# Substitutions in a minibinder against an ANTAR domain-containing protein

The target was an ANTAR domain-containing protein from Actinomycetota.

Target sequence: MTADLHPSTQLRAAAWVPDDDPQRQWDEAIALAAEWIWERSEVEEIRPVLVSNTIESAAGMGHAELDEIVRAGGHATPASRTRYDHCPVLAFVPNERSLHFAMDLARGYSLSVVEGSSFALAEWAASVDAVNLLTGQAQTSQIPDDVRRDLDFAILDGSRNGWTGSDERAQAQRCLAEHIRTGRLTPDQAAAYALTSSSVSDRGAKRLRELLARNR

Starting binder sequence: MRSPLSSSSPGYVALVLRRALRKIVDPLRRLRSIRRRVKSPDDRRRELYSIRDEIALALRLIAEYAGE

This is the structural model for those sequences.
Amino acid sequence: MTADLHPSTQLRAAAWVPDDDPQRQWDEAIALAAEWIWERSEVEEIRPVLVSNTIESAAGMGHAELDEIVRAGGHATPASRTRYDHCPVLAFVPNERSLHFAMDLARGYSLSVVEGSSFALAEWAASVDAVNLLTGQAQTSQIPDDVRRDLDFAILDGSRNGWTGSDERAQAQRCLAEHIRTGRLTPDQAAAYALTSSSVSDRGAKRLRELLARNR
Amino acid sequence: MRSPLSSSSPGYVALVLRRALRKIVDPLRRLRSIRRRVKSPDDRRRELYSIRDEIALALRLIAEYAGE
């Protein structure tokens, strides 16, 4: 069991549908992610769960494939009182909080993600070896090595307290602000990358993204 | 003068190495007490993965900067 899991996230397999075409219908992206997670569900012998930011953000939107998952396995959000056992997960248009929640719920199992326009996830996908369901290929990281080292240092320094400390915020700015200004790193890339570390909380990743967004 | 983009001012490298070495010690203390502090097996696994990732990140940074 453990020999087949991603060493950092403990996911058995991961996939995603990037939001790379504004003309693509949600149903098309959802169908790809749902088909993939149903195949994982058969292999892993447990029904999948839908994760979204809120119940309302996915429920009643007319997406039959999401409704099918909800009927079969359930619908969870970070605010849910209902407890689910670890299981295959489809995460629909996640933010920091719901992606973190989805990764924890999917631990030991598989995760598919439908990317939305408000939180770019390519660096998350690269870090977890997610298959791009549009191409069939693994995602490649776009962060240059020197930028990644600076980001790794900022994470090492600030992840435990989630960048609530002024020293840790100042260090992240010293390491990363120039990379943001020159376009070598975006706040989304930093947060999506950071969320793949088990030492980074959803609130920490959100604070990091907000902190870096001020340097635009 | 050394360019900011050349990642390697001697002061910066020294800072990274000092902080990385300290971050190895703190996770090991948490590991020694985990059975007493954390009762749920699932919560223990979460904390063990957090500890592992902190140590791995520290070791990666040490390897990258000490190798220059």

All structures and effects on binding described here were predicted computationally, and none was measured in a laboratory.

## Mutant 1

Substituting binder Ser7 to Asn, Lys23 to Glu and Leu57 to Ile appeared to impair predicted binding severely. The mutant could not be placed reliably, leaving only the old contacts as evidence. Ser7 had grazed target Arg149, Lys23 had rested on target Leu156, and Leu57 had covered target Asp152, Ile155 and Leu156. A negative charge near target Asp157, or altered branching at position 57, may have disturbed this patch. The starting design was retained.

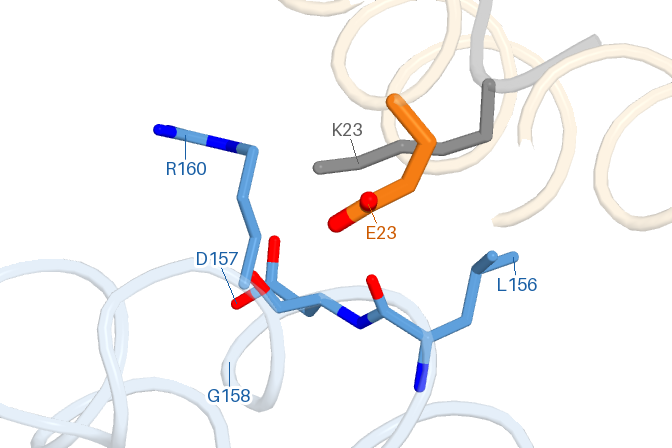
Binder Lys23 to Glu is shown with the old side chain in gray, the new one in orange, and target Leu156, Asp157, Gly158 and Arg160 in blue. Throughout, dashed lines are the polar contacts of just the one model drawn; only those that persist from model to model count as bonds in the text.

## Mutant 2

All told, the binder carrying Asp42 to Glu, Asp53 to Ala and Ala58 to Gly was predicted to bind far more weakly, and was discarded. The pose shifted, and position 42 lost its hydrogen bond to target His86 and salt bridge to target Arg107. Alanine could not replace the hydrogen bonds from Asp53 to target Ser8 and Ser198, plausibly a major loss. Gly58 still brushed target Leu156, although glycine tends to destabilize helices.

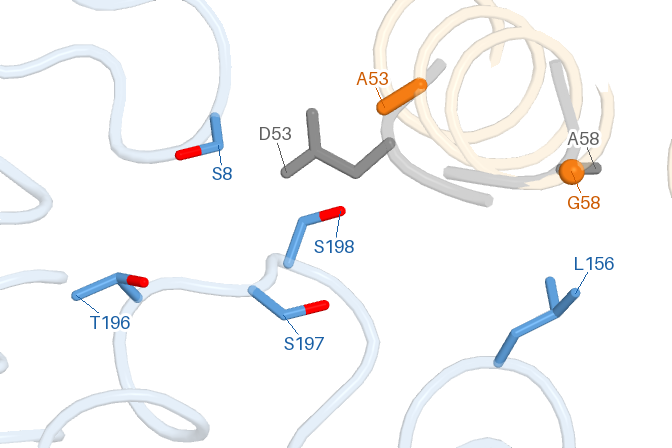
Binder Asp53 to Ala and Ala58 to Gly are shown with target Ser8, Leu156 and Ser198.

## Mutant 3

After binder substitutions Arg46 to Gln, Arg52 to Lys and Leu57 to Tyr, predicted affinity was much lower. No dependable complex emerged, and none of the three was kept. Arg46 had paired with target Asp104, while Arg52 had hydrogen-bonded to the backbone of target Pro7 and Ser8. Glutamine lacks arginine's charge, lysine offers fewer hydrogen bonds, and tyrosine may have been too large for the place Leu57 occupied.

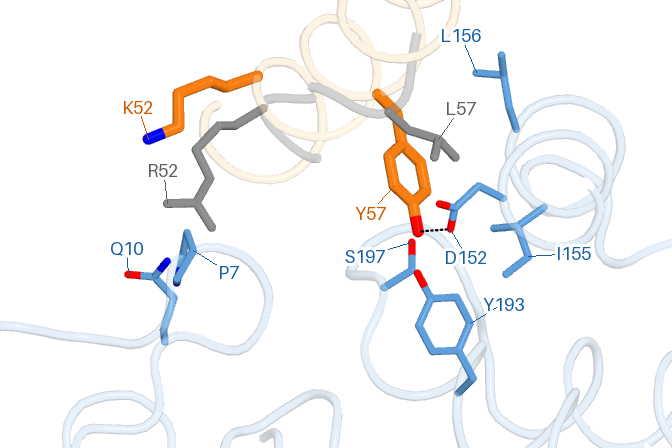
Binder Leu57 to Tyr and Arg52 to Lys are shown with target Pro7, Gln10, Asp152, Ile155 and Leu156.

## Mutant 4

The model suggested that binder Val13 to Ile, Ile51 to Leu and Glu68 to Leu left affinity higher than before, making this the best design so far. None of these positions touched the target consistently before or after, and binder Glu54 ceased to rest against target Ser199. The contacts therefore did not explain the gain, which might have arisen within the binder's own fold.

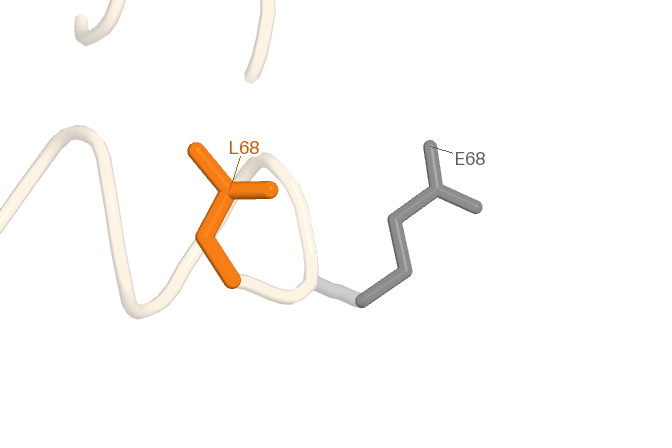
Binder Glu68 to Leu is shown with the old binder laid onto the new pose and no target residue near enough to draw.

## Mutant 5

Changing binder Ser3 to Gly, Asp42 to Glu and Ala58 to Gly appeared to weaken computed binding greatly. The pose was uncertain, and Mutant 4 remained the best design so far. Ser3 had made no lasting contact, whereas Asp42 had engaged target His86 and Arg107, and Ala58 had skimmed target Leu156. The latter two substitutions were shared with Mutant 2. Glycine may have loosened the third helix, but its effect was not isolated.

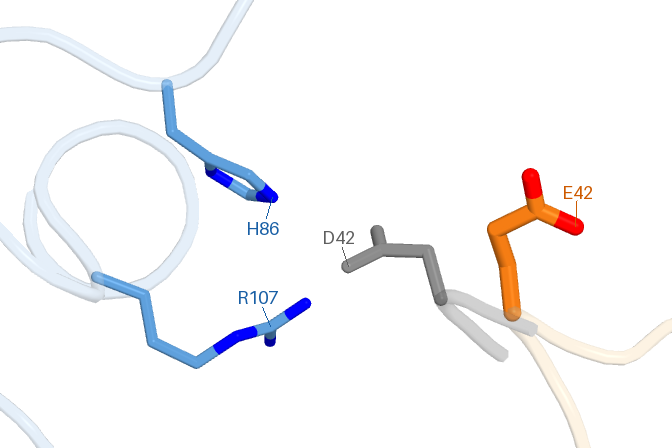
Binder Asp42 to Glu is shown with target His86 and Arg107.

## Mutant 6

Overall, the binder with Arg19 to Phe, Glu54 to Ala and Arg60 to Gln was expected to bind much more weakly, and was set aside. The original residues had formed salt bridges with target Asp157, Arg160 and Asp152, respectively. Arg19 had also lain against target Phe153, and Arg60 had hydrogen-bonded to target Tyr193. Removing these charges together may have cost too much electrostatic complementarity, though no trustworthy pose was available to check this.

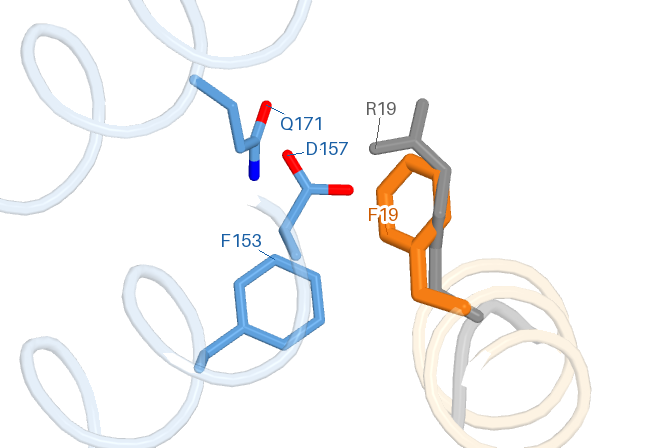
Binder Arg19 to Phe is shown with target Phe153, Asp157 and Gln171.

## Mutant 7

After binder Tyr12 to Ala, Leu57 to Ser and Ala58 to Val, modelled affinity fell sharply. The mutant had no well-defined placement and was dropped. Tyr12, in the first helix, had hydrogen-bonded to target Asp150 and nestled against target Phe153 and Cys175. Shortening both it and Leu57 probably stripped nonpolar contact from two helices at once. Valine, a poorer helix former than alanine, may have added strain beside target Leu156.

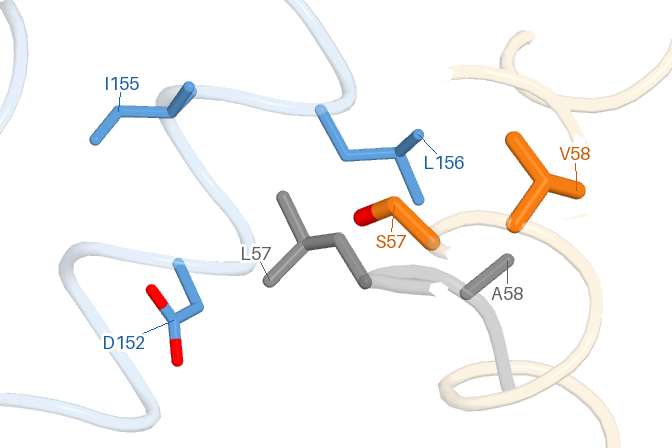
Binder Leu57 to Ser and Ala58 to Val are shown with target Asp152, Ile155 and Leu156.

## Mutant 8

The model indicated that binder Asp42 to Asn, Glu54 to Arg and Glu64 to Asp left affinity far lower, so they were not adopted. Asn42 let go of target His86 and Arg107. Arg54 reached target Leu156 and Ser199 but put a positive charge against target Arg160, formerly a salt-bridge partner. The shorter Asp64 stayed against target Arg149 but lost the bridge to target Arg148. Binder Tyr12 and Leu15 also left target Phe153. New contacts, including a bridge from binder Lys23 to target Glu168, evidently did not compensate.

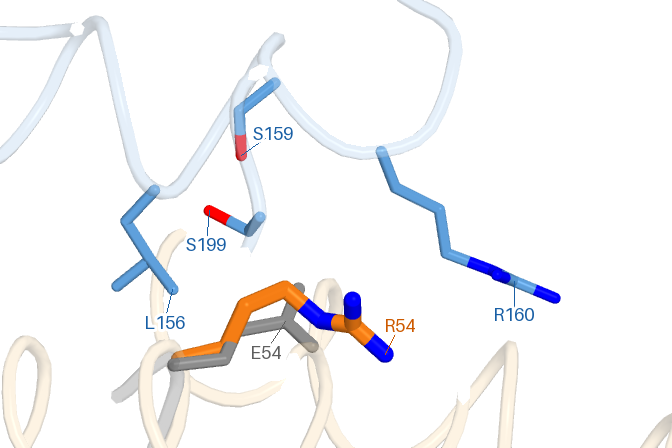
Binder Glu54 to Arg is shown with target Leu156, Ser159, Arg160 and Ser199.

## Mutant 9

Substituting binder Tyr12 to Leu, Lys23 to Gly and Asp42 to Glu appeared to impair predicted binding heavily. No convincing pose was found, and Mutant 4 was retained. Leucine lacked the hydroxyl that had bonded to target Asp150, and glycine removed the side chain lying on target Leu156. Either could have weakened the first helix's hold, while the effect of lengthening Asp42 beside target Arg107 remained unresolved.

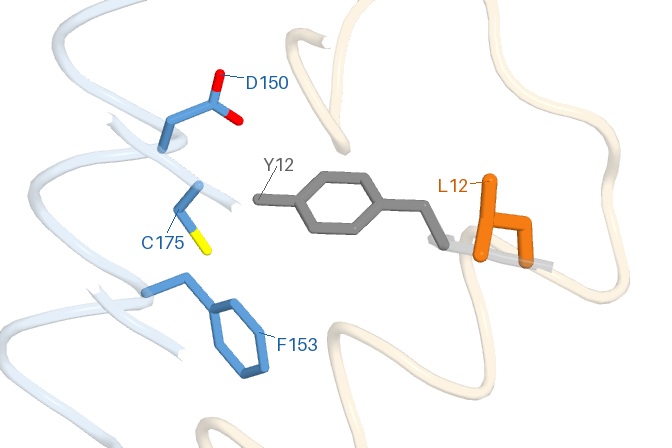
Binder Tyr12 to Leu is shown with target Asp150, Phe153 and Cys175, with the mutant laid onto the earlier design's pose.

## Mutant 10

All told, the binder bearing Leu5 to Thr, Ser50 to Ala and Arg60 to Lys was predicted to bind more strongly, and became the best design so far. Ala50 settled against target Ser199, which serine had only grazed, and alanine may also have steadied the helix. Lys60 kept the salt bridge to target Asp152 and remained near the like-charged target Arg148, but lost the hydrogen bond to target Tyr193. Position 5 gave up a faint contact with target Arg174. Binder Asp42 lost its bonds to target His86 and Arg107, suggesting that they were dispensable here.

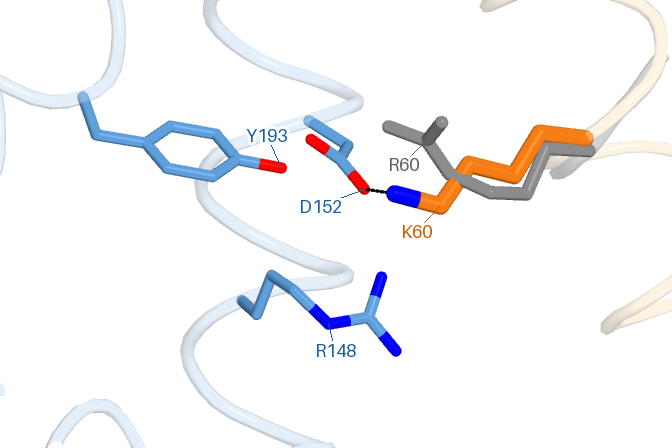
Binder Arg60 to Lys is shown with target Arg148, Asp152 and Tyr193.

## Mutant 11

After binder Ser7 to Asn, Ala20 to Met and Arg46 to His, computed affinity was far lower. The complex could not be modelled with confidence, and the mutant was discarded. In Mutant 10, Ser7 had hydrogen-bonded to target Asp150, Ala20 had lightly touched target Leu156, and Arg46 had paired with target Asp104. Methionine may have crowded the interface, while asparagine and the shorter, mostly neutral histidine may have disrupted the polar contacts.

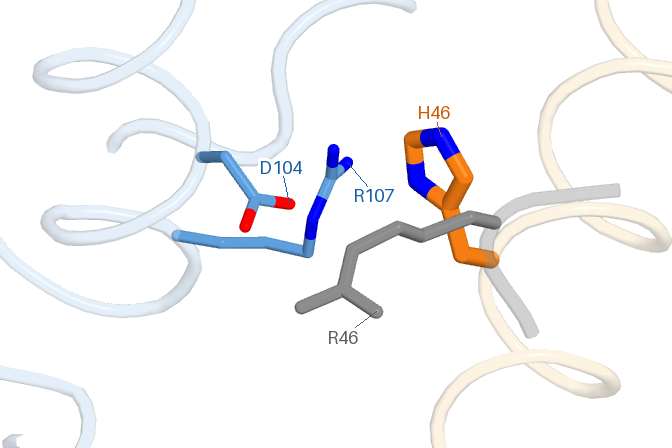
Binder Arg46 to His is shown with target Asp104 and Arg107, with the mutant laid onto the earlier design's pose.

## Mutant 12

The model suggested that binder Leu15 to Phe, Tyr49 to Arg and Arg52 to Lys left affinity lower than before, and they were not kept. Phe15 maintained contact with target Phe153, but binder Tyr12 lost its own, perhaps displaced by the new ring. Arg49 abandoned target Gln10 and lay against the like-charged target Arg107. Lys52 bonded to the target backbone at Pro7 but no longer at Ser8. The bridge from binder Arg46 to target Asp104 also disappeared.

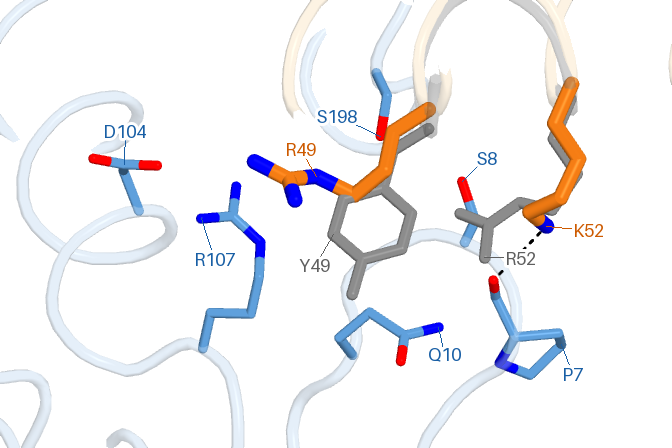
Binder Tyr49 to Arg and Arg52 to Lys are shown with target Pro7, Ser8, Gln10, Asp104 and Arg107.

## Mutant 13

Changing binder Arg19 to Thr, Tyr49 to Arg and Tyr65 to Trp appeared to have essentially no effect on predicted binding, so Mutant 10 stood. Thr19 still touched target Phe153 without the bridge to target Asp157, and Trp65 lost contact with target Arg149. Arg49 again lay against target Arg107, binder Arg46 again parted from target Asp104, and binder Ala58 closed onto target Leu156. By inference, the decline in Mutant 12 owed more to Phe15 or Lys52 than to Arg49.

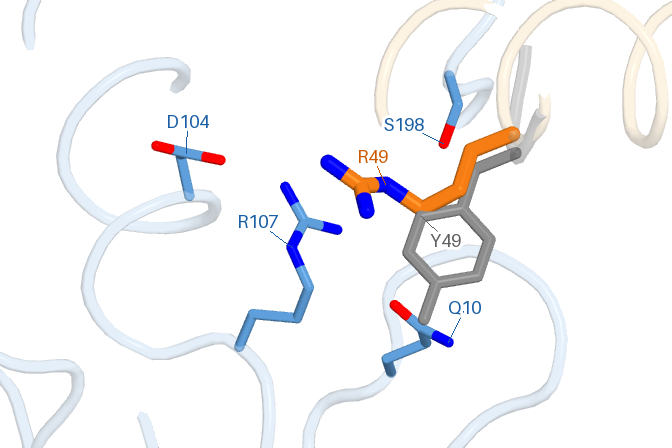
Binder Tyr49 to Arg is shown with target Gln10, Asp104, Arg107 and Ser198.

## Mutant 14

Overall, the binder with Pro4 to Leu, Asp42 to Glu and Tyr49 to Arg was predicted to bind about as well as Mutant 10, which it did not replace. Position 4 stayed clear of the target. Whereas Asp42 had only skimmed target Arg83, Glu42 formed a salt bridge with target Arg107, albeit near the like-charged target Asp104. This may have offset repulsion between binder Arg49 and target Arg107. Glu42, previously seen only in much poorer mutants, was thus tolerated in this setting.

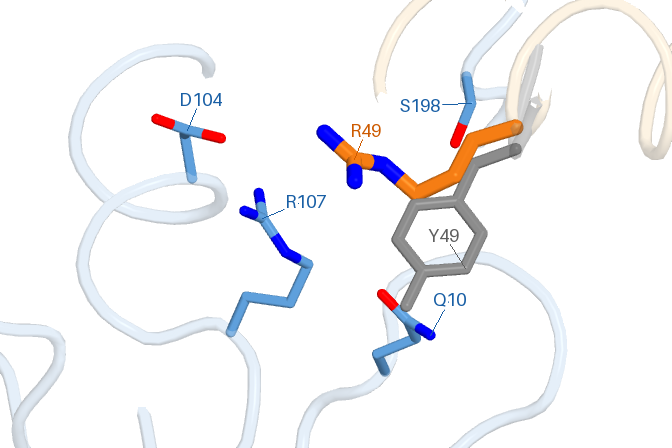
Binder Tyr49 to Arg is shown among target Gln10, Asp104, Arg107 and Ser198.

## Mutant 15

After binder Ser3 to Gly, Pro4 to Leu and Val25 to Ala, expected affinity was about the same, and the best design so far was unchanged. None of these loop positions had held a stable target contact, and afterwards only Leu4 brushed target Glu178. Their peripheral placement probably accounted for the tolerance.

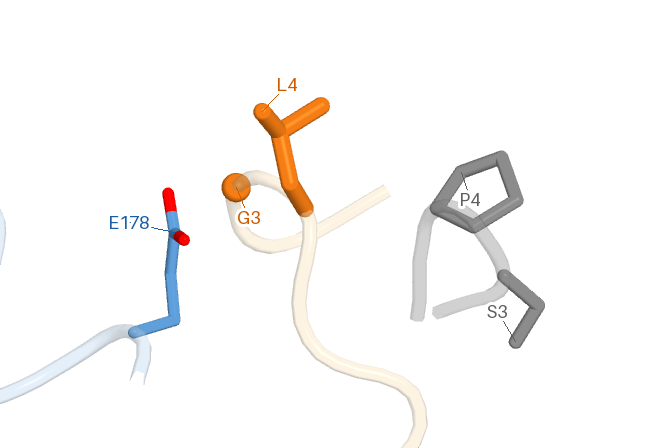
Binder Pro4 to Leu and Ser3 to Gly are shown with target Glu178, with the old binder laid onto the new pose.

## Mutant 16

The model indicated that binder Tyr12 to Ile, Leu15 to Tyr and Arg19 to Thr left affinity lower, and they were not carried forward. Ile12 kept none of tyrosine's contacts with target Asp150, Phe153 and Cys175. Tyr15 and Thr19 both met target Phe153, and Tyr15 added a hydrogen bond to target Gln171, but binder Ala50 left target Ser199. Because Thr19 had been tolerated in Mutant 13, the loss of Tyr12 or the added bulk at position 15 seemed the likelier cause.

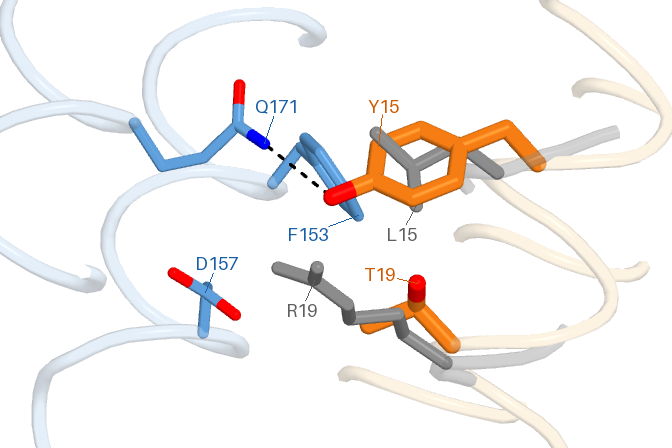
Binder Arg19 to Thr and Leu15 to Tyr are shown with target Phe153, Asp157 and Gln171.

## What the predictions favored

Mutant 10 was the best design overall, with a confidently modelled interface and better predicted binding than the start. It carried Leu5 to Thr, Val13 to Ile, Ser50 to Ala, Ile51 to Leu, Arg60 to Lys and Glu68 to Leu.

Final binder sequence: MRSPTSSSSPGYIALVLRRALRKIVDPLRRLRSIRRRVKSPDDRRRELYALRDEIALALKLIAEYAGL

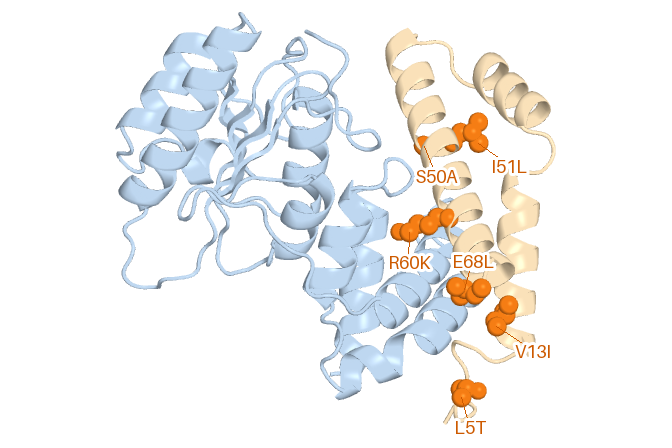
The final complex is shown with the target in pale blue, the binder in pale orange, and side chains differing from the start as orange spheres.

Because substitutions always came in groups, preferences at single positions remained inferences. The predictions favored nonpolar cover over target Phe153, Ile155 and Leu156, supplied by binder Leu15, Val16, Leu57 and Leu61 together with Tyr12, which also hydrogen-bonded to target Asp150. Every mutant that replaced Tyr12 or separated it from target Phe153 fared worse.

Around this core, the favored binder kept Arg52 and Asp53 for hydrogen bonds to the target loops at Pro7, Ser8 and Ser198. It placed a small Ala50 against target Ser199, a positive residue at position 60 opposite target Asp152, and Glu64 within reach of target Arg148. Binder positions 3, 4, 19, 25, 42, 49 and 65 tolerated at least one replacement in some combination.

The predictions disfavored combinations that put a positive charge at binder position 54 near target Arg160, an aromatic ring at binder position 15, or glycine or valine at binder position 58, as well as those that replaced binder Tyr12, Lys23, Arg46, Arg52, Asp53 or Leu57.